Designing a nanobody against a Variovorax DUF3297 protein

The target is a DUF3297 family protein from an unclassified Variovorax, possibly just one domain of it.

Target sequence: MNDSTTRPDLPDHLSIDPRSAHHVAAVFEHDIGIRFNGKDRADVEEYCVSEGWIKVPAGKTLDRKGKPLMLKLKGKVEAFYR

The binder is a 120-residue nanobody, numbered sequentially along its chain.

Starting sequence: QVQLQESGGGLVQAGGSLRLSCAASGRTDSNNAMAWFRQTPGKEREFVAAILFRWDSTLYADSVKGRLTISRGNAKNTVSLQMNVLKPDDTAVYYCAASERRGLYNYAYWGQGTQVTVSS

Backbone model:
Amino acid sequence: MNDSTTRPDLPDHLSIDPRSAHHVAAVFEHDIGIRFNGKDRADVEEYCVSEGWIKVPAGKTLDRKGKPLMLKLKGKVEAFYR
Amino acid sequence: QVQLQESGGGLVQAGGSLRLSCAASGRTDSNNAMAWFRQTPGKEREFVAAILFRWDSTLYADSVKGRLTISRGNAKNTVSLQMNVLKPDDTAVYYCAASERRGLYNYAYWGQGTQVTVSS
């Protein structure tokens, strides 16, 4: 707790959405990387390692409320701190 | 490539207020989160506040709730940190940070920092 160098373990399931039950604010103090099927992806907004999926936006355009269409892709997920 | 420039730091008396600004330039056409962090000598960097543009949502560290407010600035991809009822413990270098264009990448881009000094 008082150790200033300890990063929290990355959760098995993590979402960038602050309203999600899977949002863990503490990990967002650090840079997170995601590899999907061995390749780095910069567009992952939610992942689950044990279930083997990521969620990514289906395009670049957001509606006025900022809610893109999301795709759930099944595969091998690795999450790590950069 | 995103460049961040903070402004608004300075010396202020305890109980006073300051408003920090951070402007992002470069490739800013994607969903981004922007955040403020602070660091005092001898301590690790501390998260202060973030705004997630897509959800129009803010996050605050418990230590600053009710006193510090992050908001959108007037210009695109600009955020402000309104700092009220400042205490000597708020003395720190304040860093603006921005996430990668999309996704879970936390805060890939950082400014040089702006000093806030709160005197008693």

The site spans strands, loops and a helix, mixing nonpolar target residues (Leu14, Ile16, Pro18, Phe28) with charged ones (Asp17, Glu45, Arg82). All structures and outcomes here are computed predictions about the binding interface, not measurements. Each round is compared with the working design, the best so far.

1. Q: Is the nanobody predicted to bind worse after L59S+Y107R? A: Yes, worse, so both replacements are dropped. Binder Leu59 (CDR2) only grazes target Pro18 and His23, while binder Tyr107 (CDR3) rests on target Phe28. The variant cannot be placed reliably; losing aromatic packing is one possible cause.

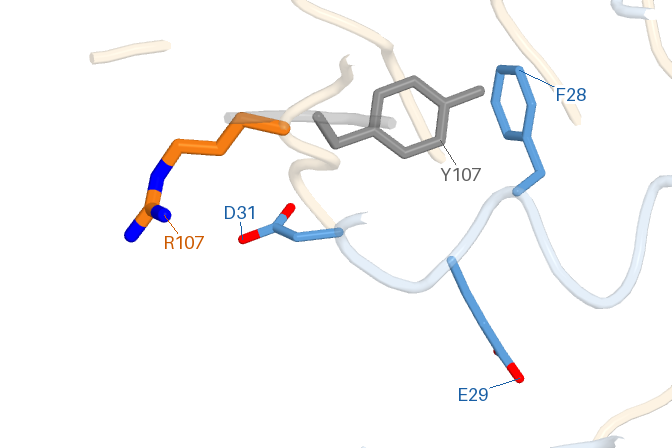
Y107R near target Phe28, Glu29 and Asp31, with the old side chain gray, the new one orange and target residues blue. Each close-up shows one of several predicted models, with close polar atoms joined by dashes; the description keeps to bonds found in a majority of the models.

2. Q: After W55D+E100W, how well is the nanobody expected to bind? A: Probably less well than before. Binder Trp55 (CDR2) covers target Ile16, Asp17 and Pro18 and hydrogen-bonds to Asp17; binder Glu100 (CDR3) has no lasting contact. No trustworthy pose emerges, but aspartate would plausibly give up that packing and repel target Asp17.

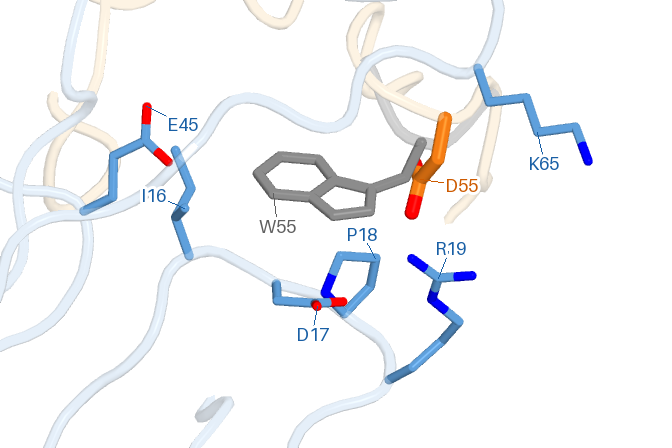
W55D laid onto the earlier design's pose, near target Ile16, Asp17 and Pro18.

3. Q: Is W55Y+L104R a favourable change for predicted binding? A: No, unfavourable. Besides shrinking the binder's ring at 55, it removes CDR3 Leu104, which nestles among target Leu14, Ile16, Phe28 and Ile34. The variant's placement is uncertain, though a charge probably suits this greasy pocket poorly.

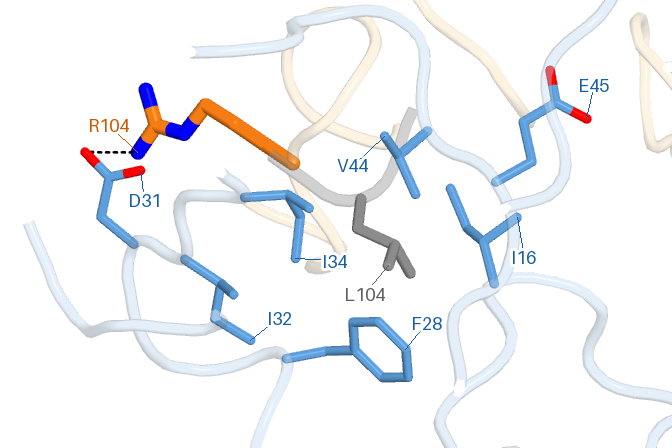
L104R among target Ile16, Phe28, Ile34 and Val44.

4. Q: Is the L104Y+A108H variant expected to keep, gain or lose binding? A: Likely to keep it, and the working design stays unchanged. The pose shifts: binder Tyr104 packs only against target Ile16 and loses the backbone hydrogen bond to target Val44. Binder His108 (CDR3) loses alanine's faint touch on target Asp31. Binder Tyr105 now meets target Val44, perhaps compensating.

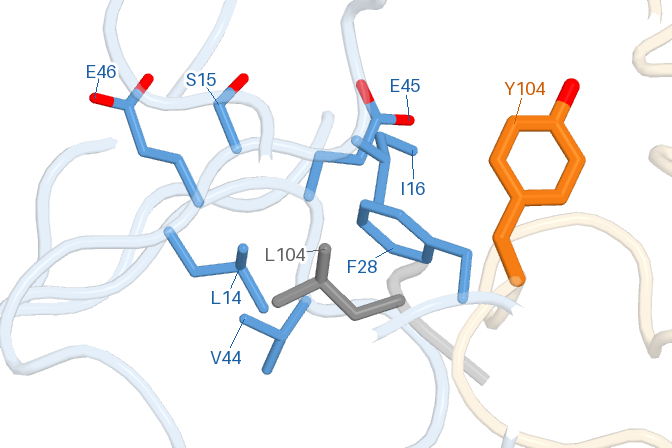
L104Y near target Leu14, Ile16, Phe28 and Val44.

5. Q: Does L104M+N106R worsen predicted binding? A: No, it improves greatly, and both replacements carry forward. Binder Met104 keeps the backbone bond to target Val44 and adds target Ser15 and Ile32, suggesting that a flexible nonpolar chain fits well. Binder Arg106 (CDR3) stays on target Phe28, trading asparagine's hydrogen bonds to target Val27 and His30 for one to Asp31. Binder Arg102 also gains a salt bridge with target Glu45. Neither replacement can be credited alone.

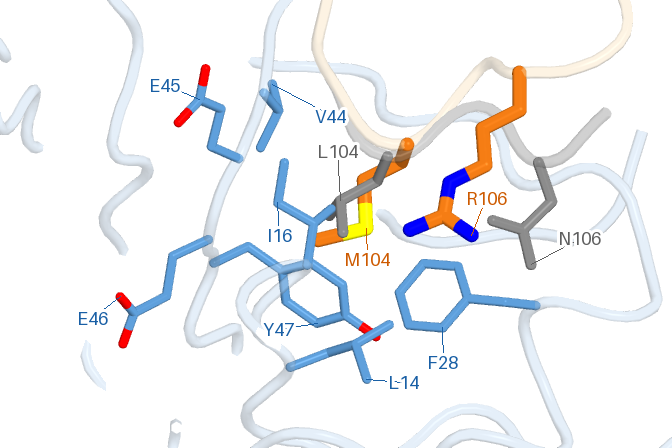
L104M+N106R with target Leu14, Ile16, Phe28 and Val44.

6. Q: How well should the nanobody bind after R101I+R102I? A: Probably better than before, and this becomes the working design. In CDR3, binder Ile101 packs against target Ala42 and Asp43, which arginine only brushed. Binder Ile102 stays against target Glu45 without the salt bridge. Close packing seems to matter more than charge pairing here.

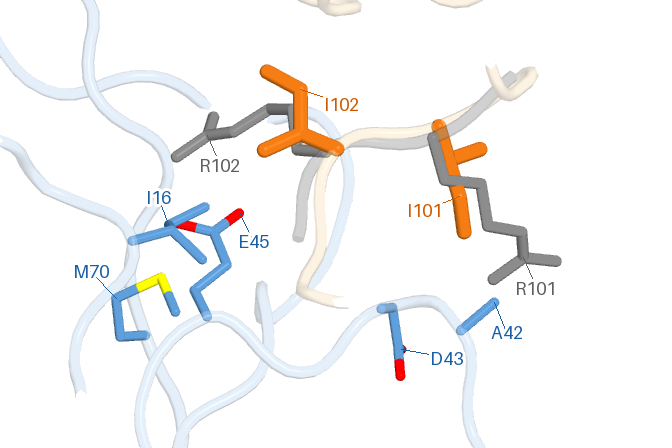
R101I+R102I beside target Ala42, Asp43 and Glu45.

7. Q: Do the predictions favour L52Y+G103I? A: No, it is strongly unfavourable. Binder Leu52 (CDR2) sits on target Pro18, whereas tyrosine only skims it. Binder Ile103 (CDR3) presses on target Ala42, which glycine hardly touched, and neighbouring Met104 loses its backbone bond to target Val44. The added bulk may displace the loop.

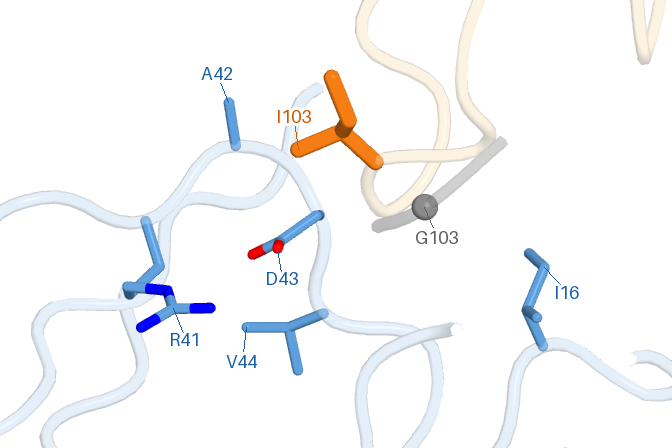
G103I near target Ala42, Asp43 and Val44.

8. Q: Should I102G+Y107W keep, gain or lose modelled binding? A: Likely to lose a great deal. Binder Gly102 gains a backbone bond to target Val44 but gives up packing on target Glu45. Binder Tyr107 hydrogen-bonds to target Phe28 and Asp31 in the working design, while tryptophan makes only glancing contact. Either loss could be responsible.

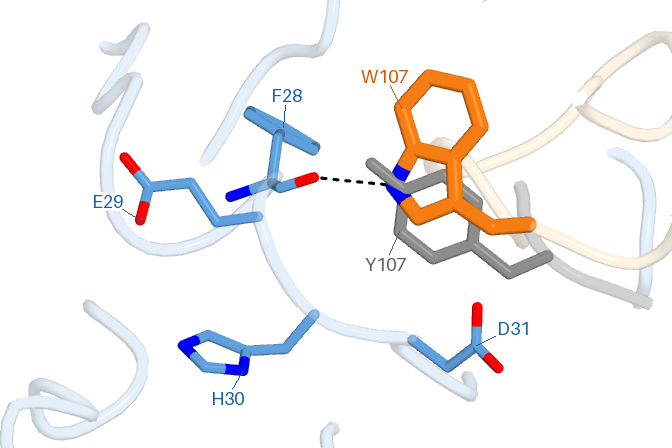
Y107W near target Phe28, His30 and Asp31.

9. Q: Is binding predicted to be worse after G103I+Y105H? A: Yes, far worse. Binder Ile103 now meets target Phe28, and CDR3 position 105 leaves target Asp31 and Arg82 for Ala42. As in round 7, binder Met104 loses its backbone bond to target Val44, casting suspicion on the shared isoleucine.

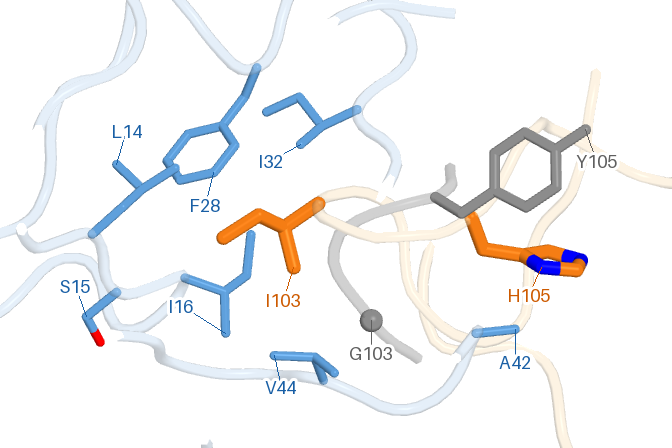
G103I+Y105H near target Ile16, Phe28, Ala42 and Val44.

10. Q: After R54E+Y105G, what binding is expected? A: Probably much weaker than before. Binder Arg54 (CDR2) forms a salt bridge with target Glu45 and lies against target Pro68. The variant finds no dependable pose, but glutamate would likely repel that partner, and glycine leaves binder position 105 no side chain to pack.

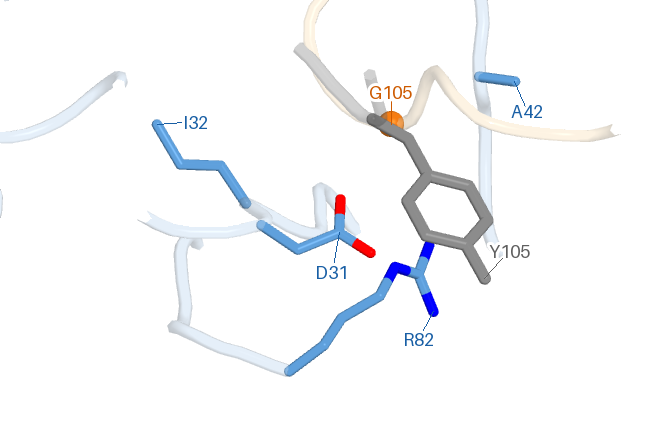
Y105G near target Asp31, Ala42 and Arg82.

11. Q: Is S57A+Y105L favourable for predicted binding? A: Yes, favourable, and both replacements are kept. Binder Ala57 (CDR2) settles on target Pro18, which serine scarcely reached. Binder Leu105 lies against target Ile16 and Phe28 instead of Asp31 and Arg82. Matching nonpolar surfaces plausibly outweighs the new proximity of like charges, including binder Arg106 and target Arg82.

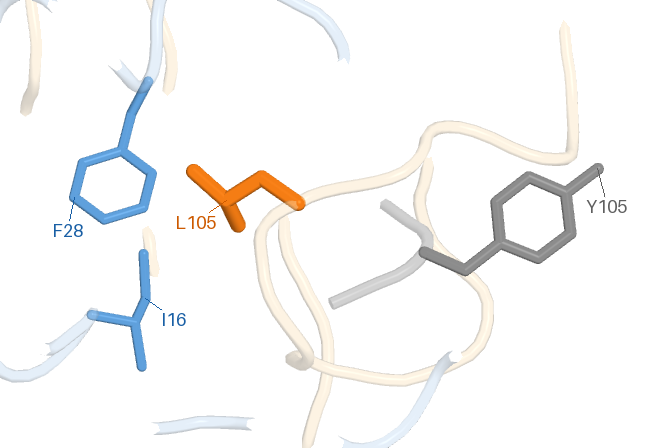
Y105L with target Ile16 and Phe28, the old binder laid onto the new pose.

12. Q: Is the I101T+G103D variant expected to keep, gain or lose binding? A: Likely to lose heavily. Binder Thr101 retains only a light touch on target Ala42, while binder Asp103 lies against target Ala42 and Asp43. Lost packing and adjacent acids may both contribute.

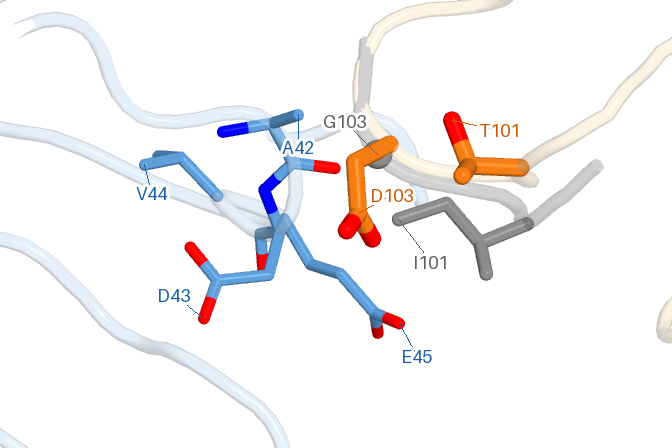
I101T+G103D beside target Ala42, Asp43 and Val44.

13. Q: Does W55F+R106D make a worse predicted binder? A: Yes, much worse. Binder Phe55 still covers target Ile16, Asp17 and Pro18 but cannot hydrogen-bond to Asp17. Binder Asp106 removes the like-charge pairing with target Arg82, yet hardly reaches it, so arginine's packing there is lost. The two effects cannot be separated.

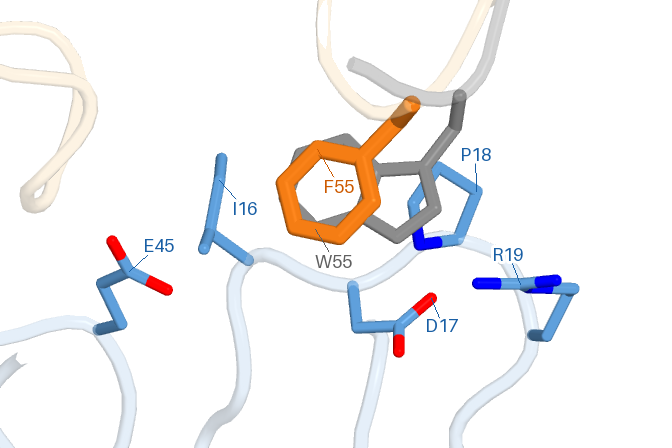
W55F near target Ile16, Asp17 and Pro18.

14. Q: How well is the nanobody expected to bind after W55Q+G103E? A: Probably far less well. Its position on the target is unresolved. Glutamine removes the binder's ring from target Pro18, and binder Glu103 would presumably add bulk and negative charge near target Asp43 and Glu45.

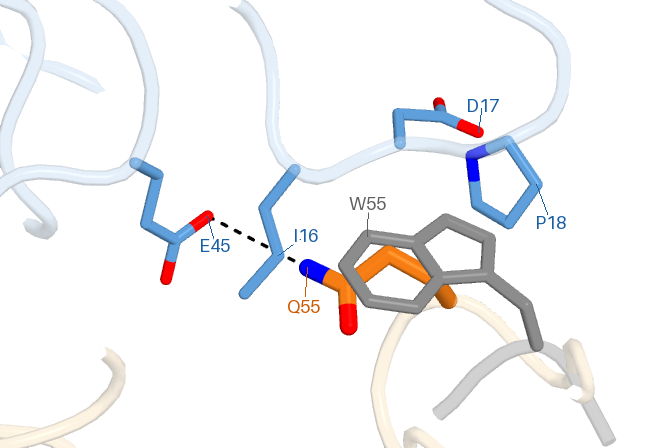
W55Q near target Ile16, Asp17, Pro18 and Glu45.

15. Q: Is W55Y+I102G a favourable change in the predictions? A: No, highly unfavourable. Binder Tyr55 keeps tryptophan's packing partners but hydrogen-bonds to target Glu45 instead of Asp17. Binder Gly102 loses isoleucine's packing on target Ile16 and Glu45, and binder Ile101 comes off target Ala42, suggesting a loosened loop.

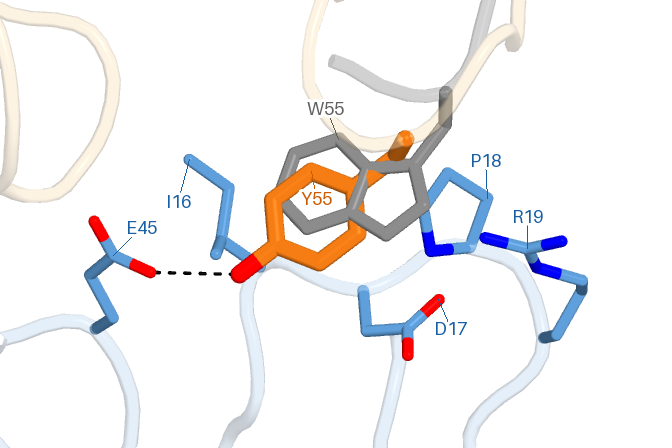
W55Y near target Ile16, Asp17, Pro18 and Glu45.

16. Q: Should I101T+G103T keep, gain or lose computed binding? A: Likely to lose a lot. Binder Thr103 gains hydrogen bonds to the backbone of target Ala42 and Val44, but binder Thr101 loses target Asp43 and binder Met104 loses target Glu45. These contacts do not readily explain so large a drop.

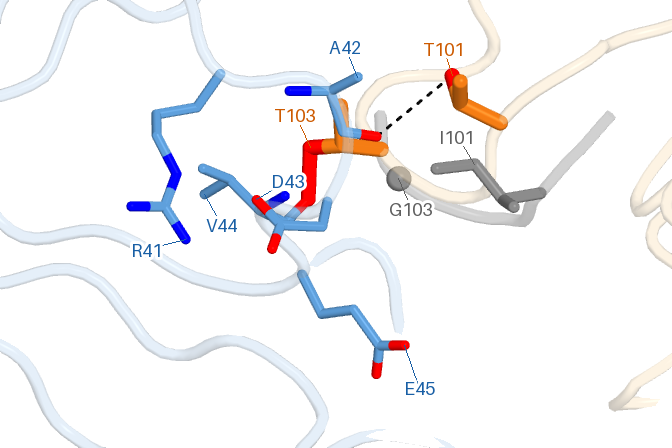
I101T+G103T beside target Ala42, Asp43, Val44 and Glu45.

The best design comes from round 11 and carries S57A+R101I+R102I+L104M+Y105L+N106R. Its interface is confidently modelled, and it is predicted to bind far better than the start.

Final sequence: QVQLQESGGGLVQAGGSLRLSCAASGRTDSNNAMAWFRQTPGKEREFVAAILFRWDATLYADSVKGRLTISRGNAKNTVSLQMNVLKPDDTAVYYCAASEIIGMLRYAYWGQGTQVTVSS

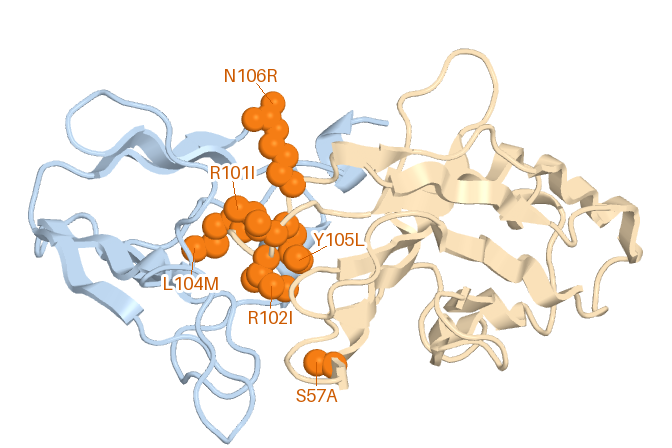
The final complex, target pale blue and binder pale orange, with side chains that differ from the start as orange spheres.

What does this target want? Every round pairs replacements, so single-position preferences are inferences. The predictions favour a largely nonpolar CDR3: Met104 among target Leu14, Phe28 and Ile32, with its backbone bonded to target Val44; Leu105 on target Ile16 and Phe28; and Ile101 and Ile102 along target Ala42, Asp43 and Glu45. In CDR2, they favour Trp55 for both packing and its bond to target Asp17, Arg54 opposite target Glu45, and Ala57 on target Pro18.

They disfavour variants that put any tested side chain in place of binder Gly103, replace Trp55, strip 102 or 105 to glycine, put threonine at 101, or introduce arginine at 104 or an acid at 54 or 106. Despite the target's many acids, the predicted gains appear to come mostly from close nonpolar fit.